# Editing a minibinder against a bacterial pyridoxamine 5'-phosphate oxidase domain protein

The target, a bacterial pyridoxamine 5'-phosphate oxidase N-terminal domain-containing protein: MFGTPAFDAFVTEHRWAVVTTVRKSGQPSSTLVAYARDGDSLIVSTMRKFAKVKMLDRDPRITVTVISNREPFNFITVEGTATIERDYAAILEPTKKVFQALAAINYKEPEDIPAWLESQGRVIVRVHPDRVYGVIR

The starting design, a 68-residue minibinder: GEPKVRVHLSLIMGGEDYDDGDYDLSASEIRVWLDMLESSRKSGTITEESYERNRAILLEALEEAEAQ

The predicted pose of the binder on its target:
Amino acid sequence: MFGTPAFDAFVTEHRWAVVTTVRKSGQPSSTLVAYARDGDSLIVSTMRKFAKVKMLDRDPRITVTVISNREPFNFITVEGTATIERDYAAILEPTKKVFQALAAINYKEPEDIPAWLESQGRVIVRVHPDRVYGVIR
Amino acid sequence: GEPKVRVHLSLIMGGEDYDDGDYDLSASEIRVWLDMLESSRKSGTITEESYERNRAILLEALEEAEAQ
Repeated sequence: MFGTPAFDAFVTEHRWAVVTTVRKSGQPSSTLVAYARDGDSLIVSTMRKFAKVKMLDRDPRITVTVISNREPFNFITVEGTATIERDYAAILEPTKKVFQALAAINYKEPEDIPAWLESQGRVIVRVHPDRVYGVIR
Repeated sequence: GEPKVRVHLSLIMGGEDYDDGDYDLSASEIRVWLDMLESSRKSGTITEESYERNRAILLEALEEAEAQ
């Protein structure tokens, strides 16, 4: 469970997050991603060649701020560590969960997900939470 | 190794996966990026604007890398 029951429900009902990783310089780097919940973890589909993956390989600390785009602009922040899942067969089901979360906003998934994973060099970033905080009004 | 060119890429890829970063890329690595960009366009998982913008950056970098 992510924090309180209200925080936990918020994580399940949303799909947009700002992911923050740590550059070699120590400067935070933040990008908006879609995420999905997978049990007690958050997962993000990304490309193994992306900067955020290189940052996480060096420094696994990660912050994920789950946001609402409607007033009163509720949010929660998940602080934790990331692991990178690279095996194409193993990441198929987590990747489908990400596209399921995106289906709620009519996002068009790839026609052939297994082929898409390999062509994009996809990985799953799995966030293991240590601390959860936020504002739900 | 191969000579490398510093490239700044700011792009969104399939699954609403936004990334912004600096990369040191060789000509061979730039070609891999171009292939990934093309695959994303063919699968419909990136906008035409994002495809064209990032492709232009990578092609310019490829020209520079091959000139070394």

The binder's second strand lay along a target strand running from Thr31 to Ala34. Nearby, the target offered the nonpolar side chains of Met47, Phe50 and Ala51, and the positive charges of Lys49, Lys52 and Arg122. The binder's first strand and first helix also touched this surface.

Every structure and outcome here was computed rather than measured, so the effects on binding are best read as plausible guesses.

## Step 1: Positions 17 and 23

Binder aspartate 17 to leucine came with tyrosine 23 to phenylalanine. Asp17 had hydrogen-bonded to target Thr46 and Met47 and formed salt bridges with Lys52 and Arg122. Tyr23 had rested on target Phe50 and Ala51, hydrogen-bonding to the latter's backbone.

The variant ranked worse than the start and could not be placed reliably. Both edits removed polar groups, and either could have been responsible.

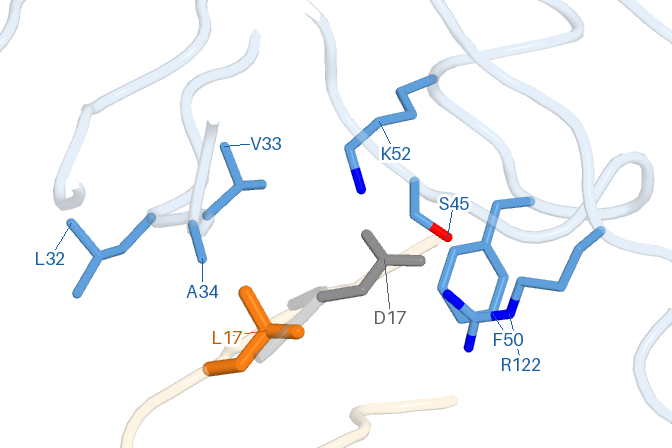
Aspartate 17 to leucine, overlaid on the earlier pose, with the old side chain gray, the new one orange, and target residues including Lys52 and Arg122 blue. The close-ups each come from a single predicted structure, whose polar contacts are dashed; the text follows the consensus of the predictions, so the two can differ.

## Step 2: Positions 23 and 40

Tyrosine 23 to leucine, beside target Phe50 and Ala51, was paired with serine 40 to arginine in the binder's first helix. Ser40 had only grazed target Gln120.

This pair was predicted to bind worse than the start. With no dependable pose, the lost ring and the bulky new charge were both possible causes.

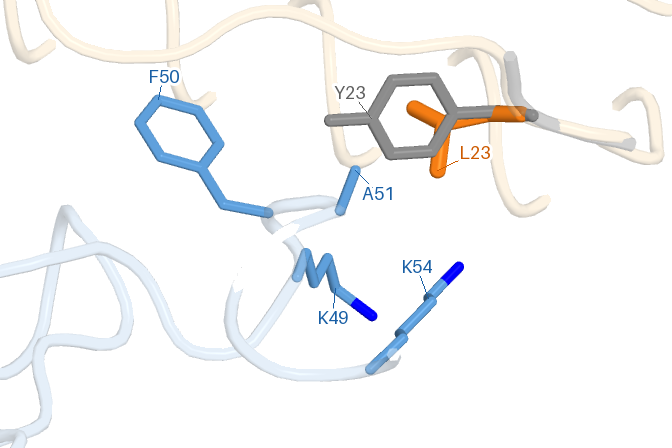
Tyrosine 23 to leucine, overlaid on the earlier pose near target Phe50 and Ala51.

## Step 3: Position 17

Aspartate 17 to threonine replaced the binder's partner for target Lys52 and Arg122.

It scored below the start, and its placement was uncertain. Threonine can hydrogen-bond but is neutral, so losing the charge probably mattered.

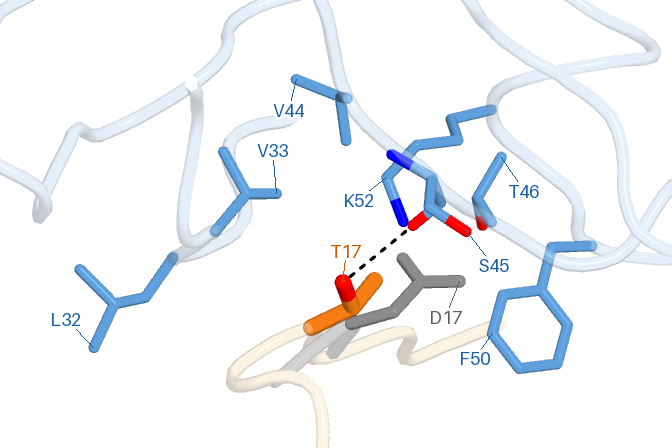
Aspartate 17 to threonine, with target Thr46, Phe50 and Lys52.

## Step 4: Position 23

Tyrosine 23 to proline changed the strand residue lying against target Phe50 and Ala51.

By the model, this variant was less likely to bind than the start, and no clear pose emerged. Proline lacks both an aromatic face and a backbone NH, so it may have cost packing and disturbed the strand.

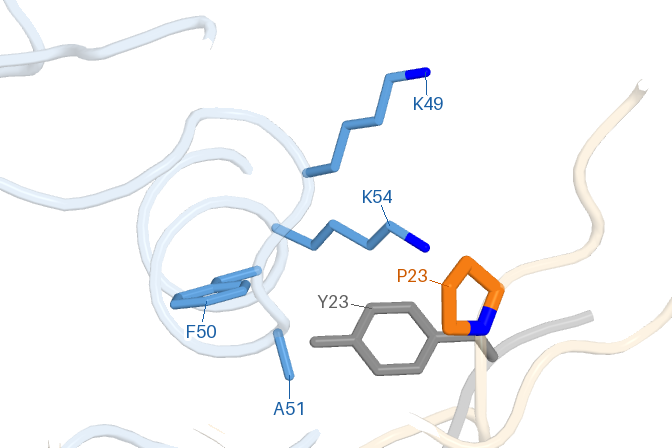
Tyrosine 23 to proline, with target Lys49, Phe50 and Ala51.

## Step 5: Positions 16 and 19

The edits were glutamate 16 to aspartate and aspartate 19 to proline. Glu16 had touched target Trp16 and Tyr107 and paired backbones with Ala34. Asp19 had hydrogen-bonded to the backbone of target Ala51 and Lys52 and formed a salt bridge with that lysine.

The result ranked worse than the start, with no trustworthy pose. Proline could not supply Asp19's polar contacts, though the shorter residue 16 may also have contributed.

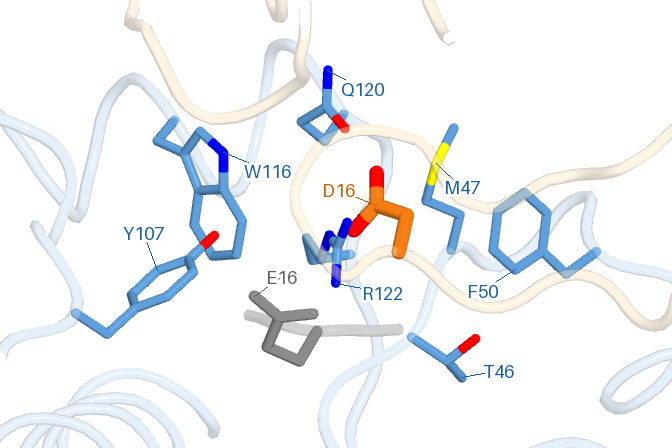
Glutamate 16 to aspartate, overlaid on the earlier pose near target Tyr107, Trp116 and Arg122.

## Step 6: Position 23

Tyrosine 23 to tryptophan enlarged the ring beside target Phe50 and removed the hydroxyl bonded to Ala51's backbone.

The variant was predicted to bind better and became the best design so far. Trp23 still covered target Phe50 and Ala51, reached Lys54 and hydrogen-bonded to the backbone of Lys49.

The broader ring may have helped, but other contacts shifted too. For example, binder Glu16 gained a salt bridge to target Arg122 and binder Tyr18 met target Leu32, while binder Leu11 left target Phe50.

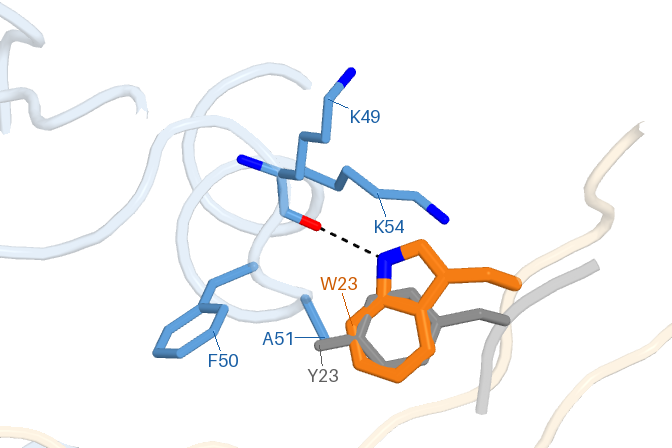
Tyrosine 23 to tryptophan, with target Lys49, Phe50, Ala51 and Lys54.

## Step 7: Positions 16 and 36

Glutamate 16 to phenylalanine came with methionine 36 to leucine. At this point Glu16's side chain touched target Leu102 and paired with Arg122. Met36, in the binder's helix, lay against target Met47 and Lys49.

Together the edits were predicted to stabilize the complex, and both were carried forward. Phe16 kept the backbone bond to target Ala34 and nestled among target Trp16, Ala34, Phe99, Leu102, Tyr107 and Trp116. Leu36 touched target Met47 and Gln120, and binder Asp17 regained its salt bridge to target Arg122.

Filling a hydrophobic pocket with a ring was a likely reason, although neither edit was tested alone.

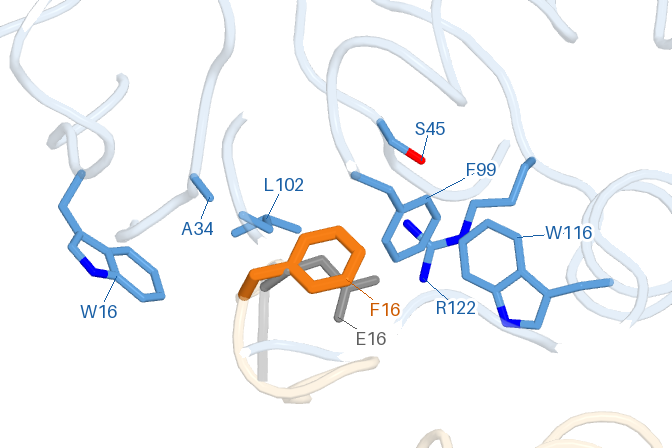
Glutamate 16 to phenylalanine, with target Trp16, Phe99, Leu102 and Trp116.

## Step 8: Positions 17 and 18

Aspartate 17 to asparagine was combined with tyrosine 18 to isoleucine. Asp17 had paired with target Lys52 and Arg122, while Tyr18 had leaned on target Leu32 and shared a backbone hydrogen bond with it.

The pair scored far below the best design so far and had no reliable pose. The missing charge was a plausible cause, with isoleucine's share unknown.

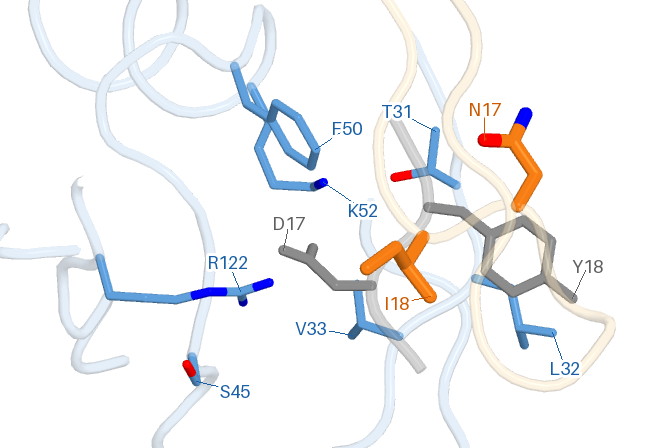
Aspartate 17 to asparagine and tyrosine 18 to isoleucine, overlaid on the earlier pose near target Leu32, Lys52 and Arg122.

## Step 9: Position 23

Tryptophan 23 to tyrosine restored the starting residue. Trp23 had touched target Phe50, Ala51 and Lys54 and bonded to Lys49's backbone.

The variant ranked about level with the best design so far, so Trp23 stayed. Tyr23 covered the same residues and hydrogen-bonded to target Ala51 instead. Tryptophan's earlier advantage apparently depended on the rest of the design.

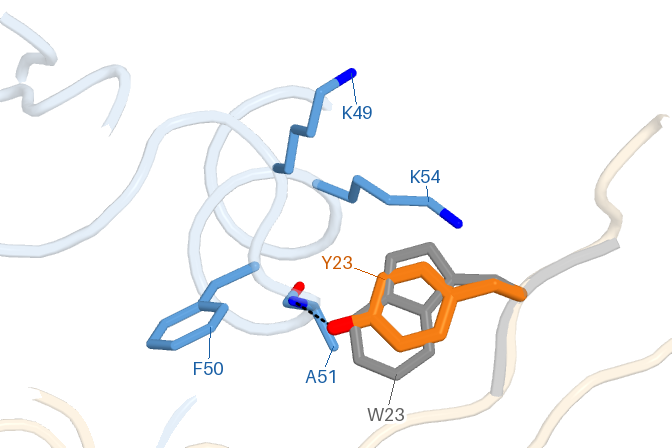
Tryptophan 23 to tyrosine, with target Phe50, Ala51 and Lys54.

## Step 10: Positions 32 and 45

Binder valine 32 to glutamate accompanied threonine 45 to serine. Val32, in the helix, had only brushed target Lys49. Thr45, in a loop, had hydrogen-bonded to target Trp116 and touched Gln120.

This variant scored above the best design so far and replaced it. Glu32 formed a salt bridge with target Lys49, while binder Ser45 kept only faint contact with target Trp116 and Gln120. The new charge pair may have outweighed that loss, but the edits were not separated.

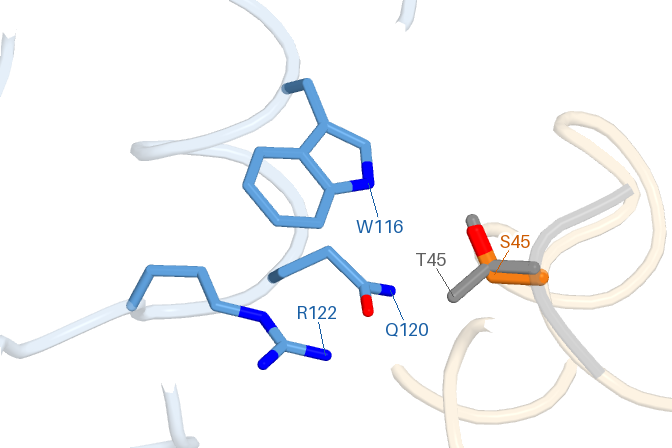
Threonine 45 to serine, with target Trp116, Gln120 and Arg122.

## Step 11: Positions 15 and 19

Glycine 15 to proline came with aspartate 19 to glutamate. Gly15's backbone had hydrogen-bonded to target Tyr107, and Asp19 to the backbone of target Ala51 and Lys52.

The combination was predicted to bind far worse than the best design so far. Pro15 touched target Phe99, Leu102, Tyr107 and Trp116 without the hydrogen bond, and binder Phe16 lost contact with Phe99 and Trp116. Glu19 kept the salt bridge to target Lys52 but lost the bond to its backbone. Proline may have crowded Phe16's pocket, compounding that loss.

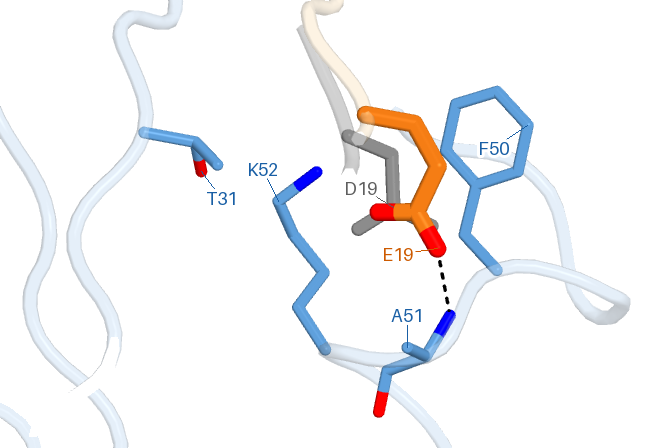
Aspartate 19 to glutamate, with target Phe50, Ala51 and Lys52.

## Step 12: Position 17

Aspartate 17 to asparagine, this time alone, altered the side chain between target Thr46, Lys52 and Arg122.

It ranked far worse than the best design so far. Asn17 hydrogen-bonded to target Thr46 and the backbone of target Ser45, but the salt bridges were gone, and binder Trp33 lost contact with target Phe50. Since asparagine nearly matches aspartate in shape, charge was the likely difference.

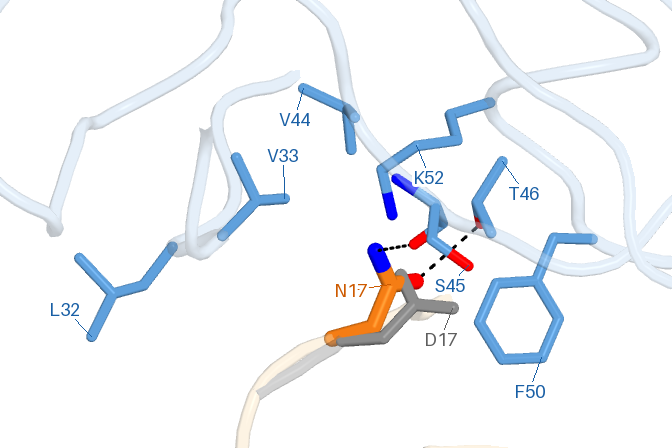
Aspartate 17 to asparagine, with target Ser45, Thr46 and Lys52.

## Step 13: Position 20

Aspartate 20 to isoleucine changed a strand residue that only skimmed target Ser29, Thr31 and Ala51.

By the model, the variant was far less likely to bind than the best design so far. Ile20 skimmed the same residues, so the contacts did not explain the result.

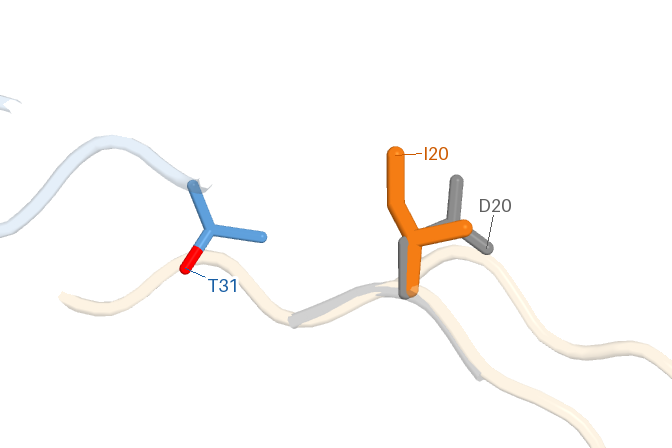
Aspartate 20 to isoleucine, with target Thr31.

## Step 14: Position 17

Aspartate 17 to glutamine put a longer amide in place of the acid paired with target Lys52 and Arg122.

It scored far below the best design so far. Gln17 made the same hydrogen bonds as asparagine, again without salt bridges. Binder Phe16 also lost target Trp116, and binder Trp33 lost target Phe50. Hydrogen bonding apparently could not replace the charge.

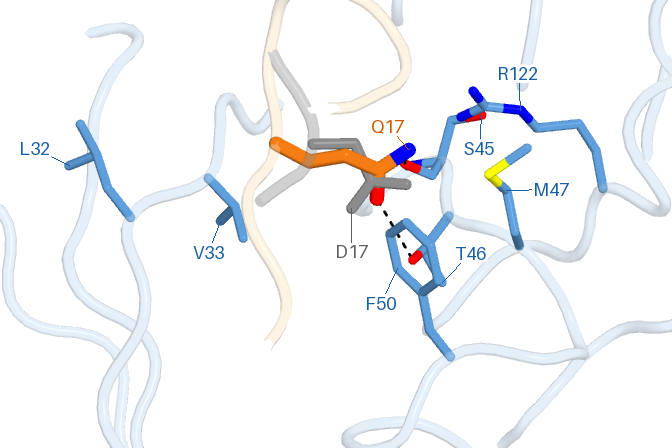
Aspartate 17 to glutamine, with target Ser45, Thr46 and Arg122.

## Step 15: Positions 23 and 36

Tryptophan 23 to valine was paired with leucine 36 to methionine. Trp23 had contacted target Lys49, Phe50, Ala51 and Lys54, and Leu36 had touched target Met47 and Gln120.

The pair was predicted to destabilize the complex relative to the best design so far. Val23 reached only target Ala51 and Lys54, while Met36 kept leucine's contacts and added target Lys49. Losing the ring seemed the likelier cause, though it was not isolated.

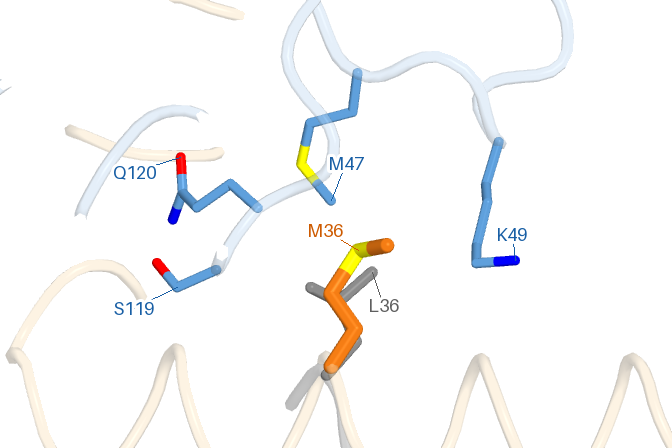
Leucine 36 to methionine, with target Met47, Lys49 and Gln120.

## Step 16: Position 19

Aspartate 19 to glutamate, on its own, lengthened the acid bonded to the backbone of target Ala51 and Lys52.

It ranked worse than the best design so far. Glu19 kept the salt bridge but again lost the bond to target Lys52's backbone, suggesting that length mattered here. The drop was smaller than in step 11, implying that Pro15 had added its own cost.

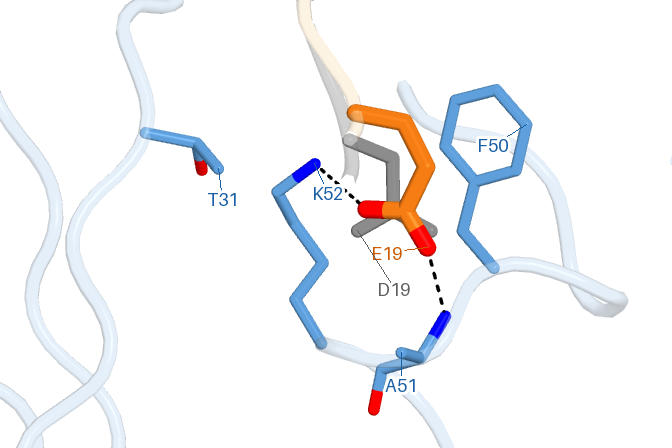
Aspartate 19 to glutamate, with target Thr31, Ala51 and Lys52.

## What this target wants from a binder

The best design overall, from step 10: GEPKVRVHLSLIMGGFDYDDGDWDLSASEIREWLDLLESSRKSGSITEESYERNRAILLEALEEAEAQ

It carried Phe16, Trp23, Glu32, Leu36 and Ser45, ranked far better than the start, and had a confidently predicted interface.

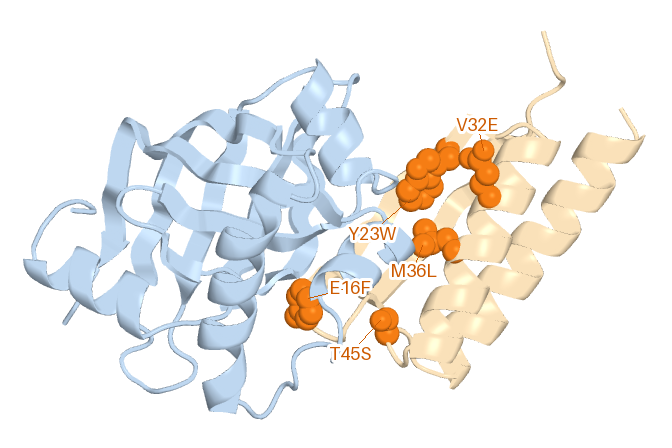
The final complex, with the target pale blue, the binder pale orange, and side chains that differ from the start as orange spheres.

The predictions favored a binder strand that paired backbones with target Leu32 and Ala34 and presented short acids. Asp17 met target Lys52 and Arg122, and every neutral replacement tried ranked lower. Asp19 fitted the backbone of target Ala51 and Lys52 better than the longer glutamate did.

They also favored aromatic rings on either side of those acids: Phe16 in the pocket lined by target Phe99, Leu102 and Trp116, and tryptophan or tyrosine at 23 against target Phe50. On the binder's helix, the preferred design set Glu32 beside target Lys49, Trp33 on target Phe50 and Leu36 on target Met47. The support for Phe16, Glu32 and Leu36 came from paired edits, and Trp33 was never varied.

The predictions argued against neutralizing binder position 17, lengthening 19, removing the aromatic ring at 23 or placing proline at 15. They also favored keeping Asp20 over isoleucine, even though it hardly met the target.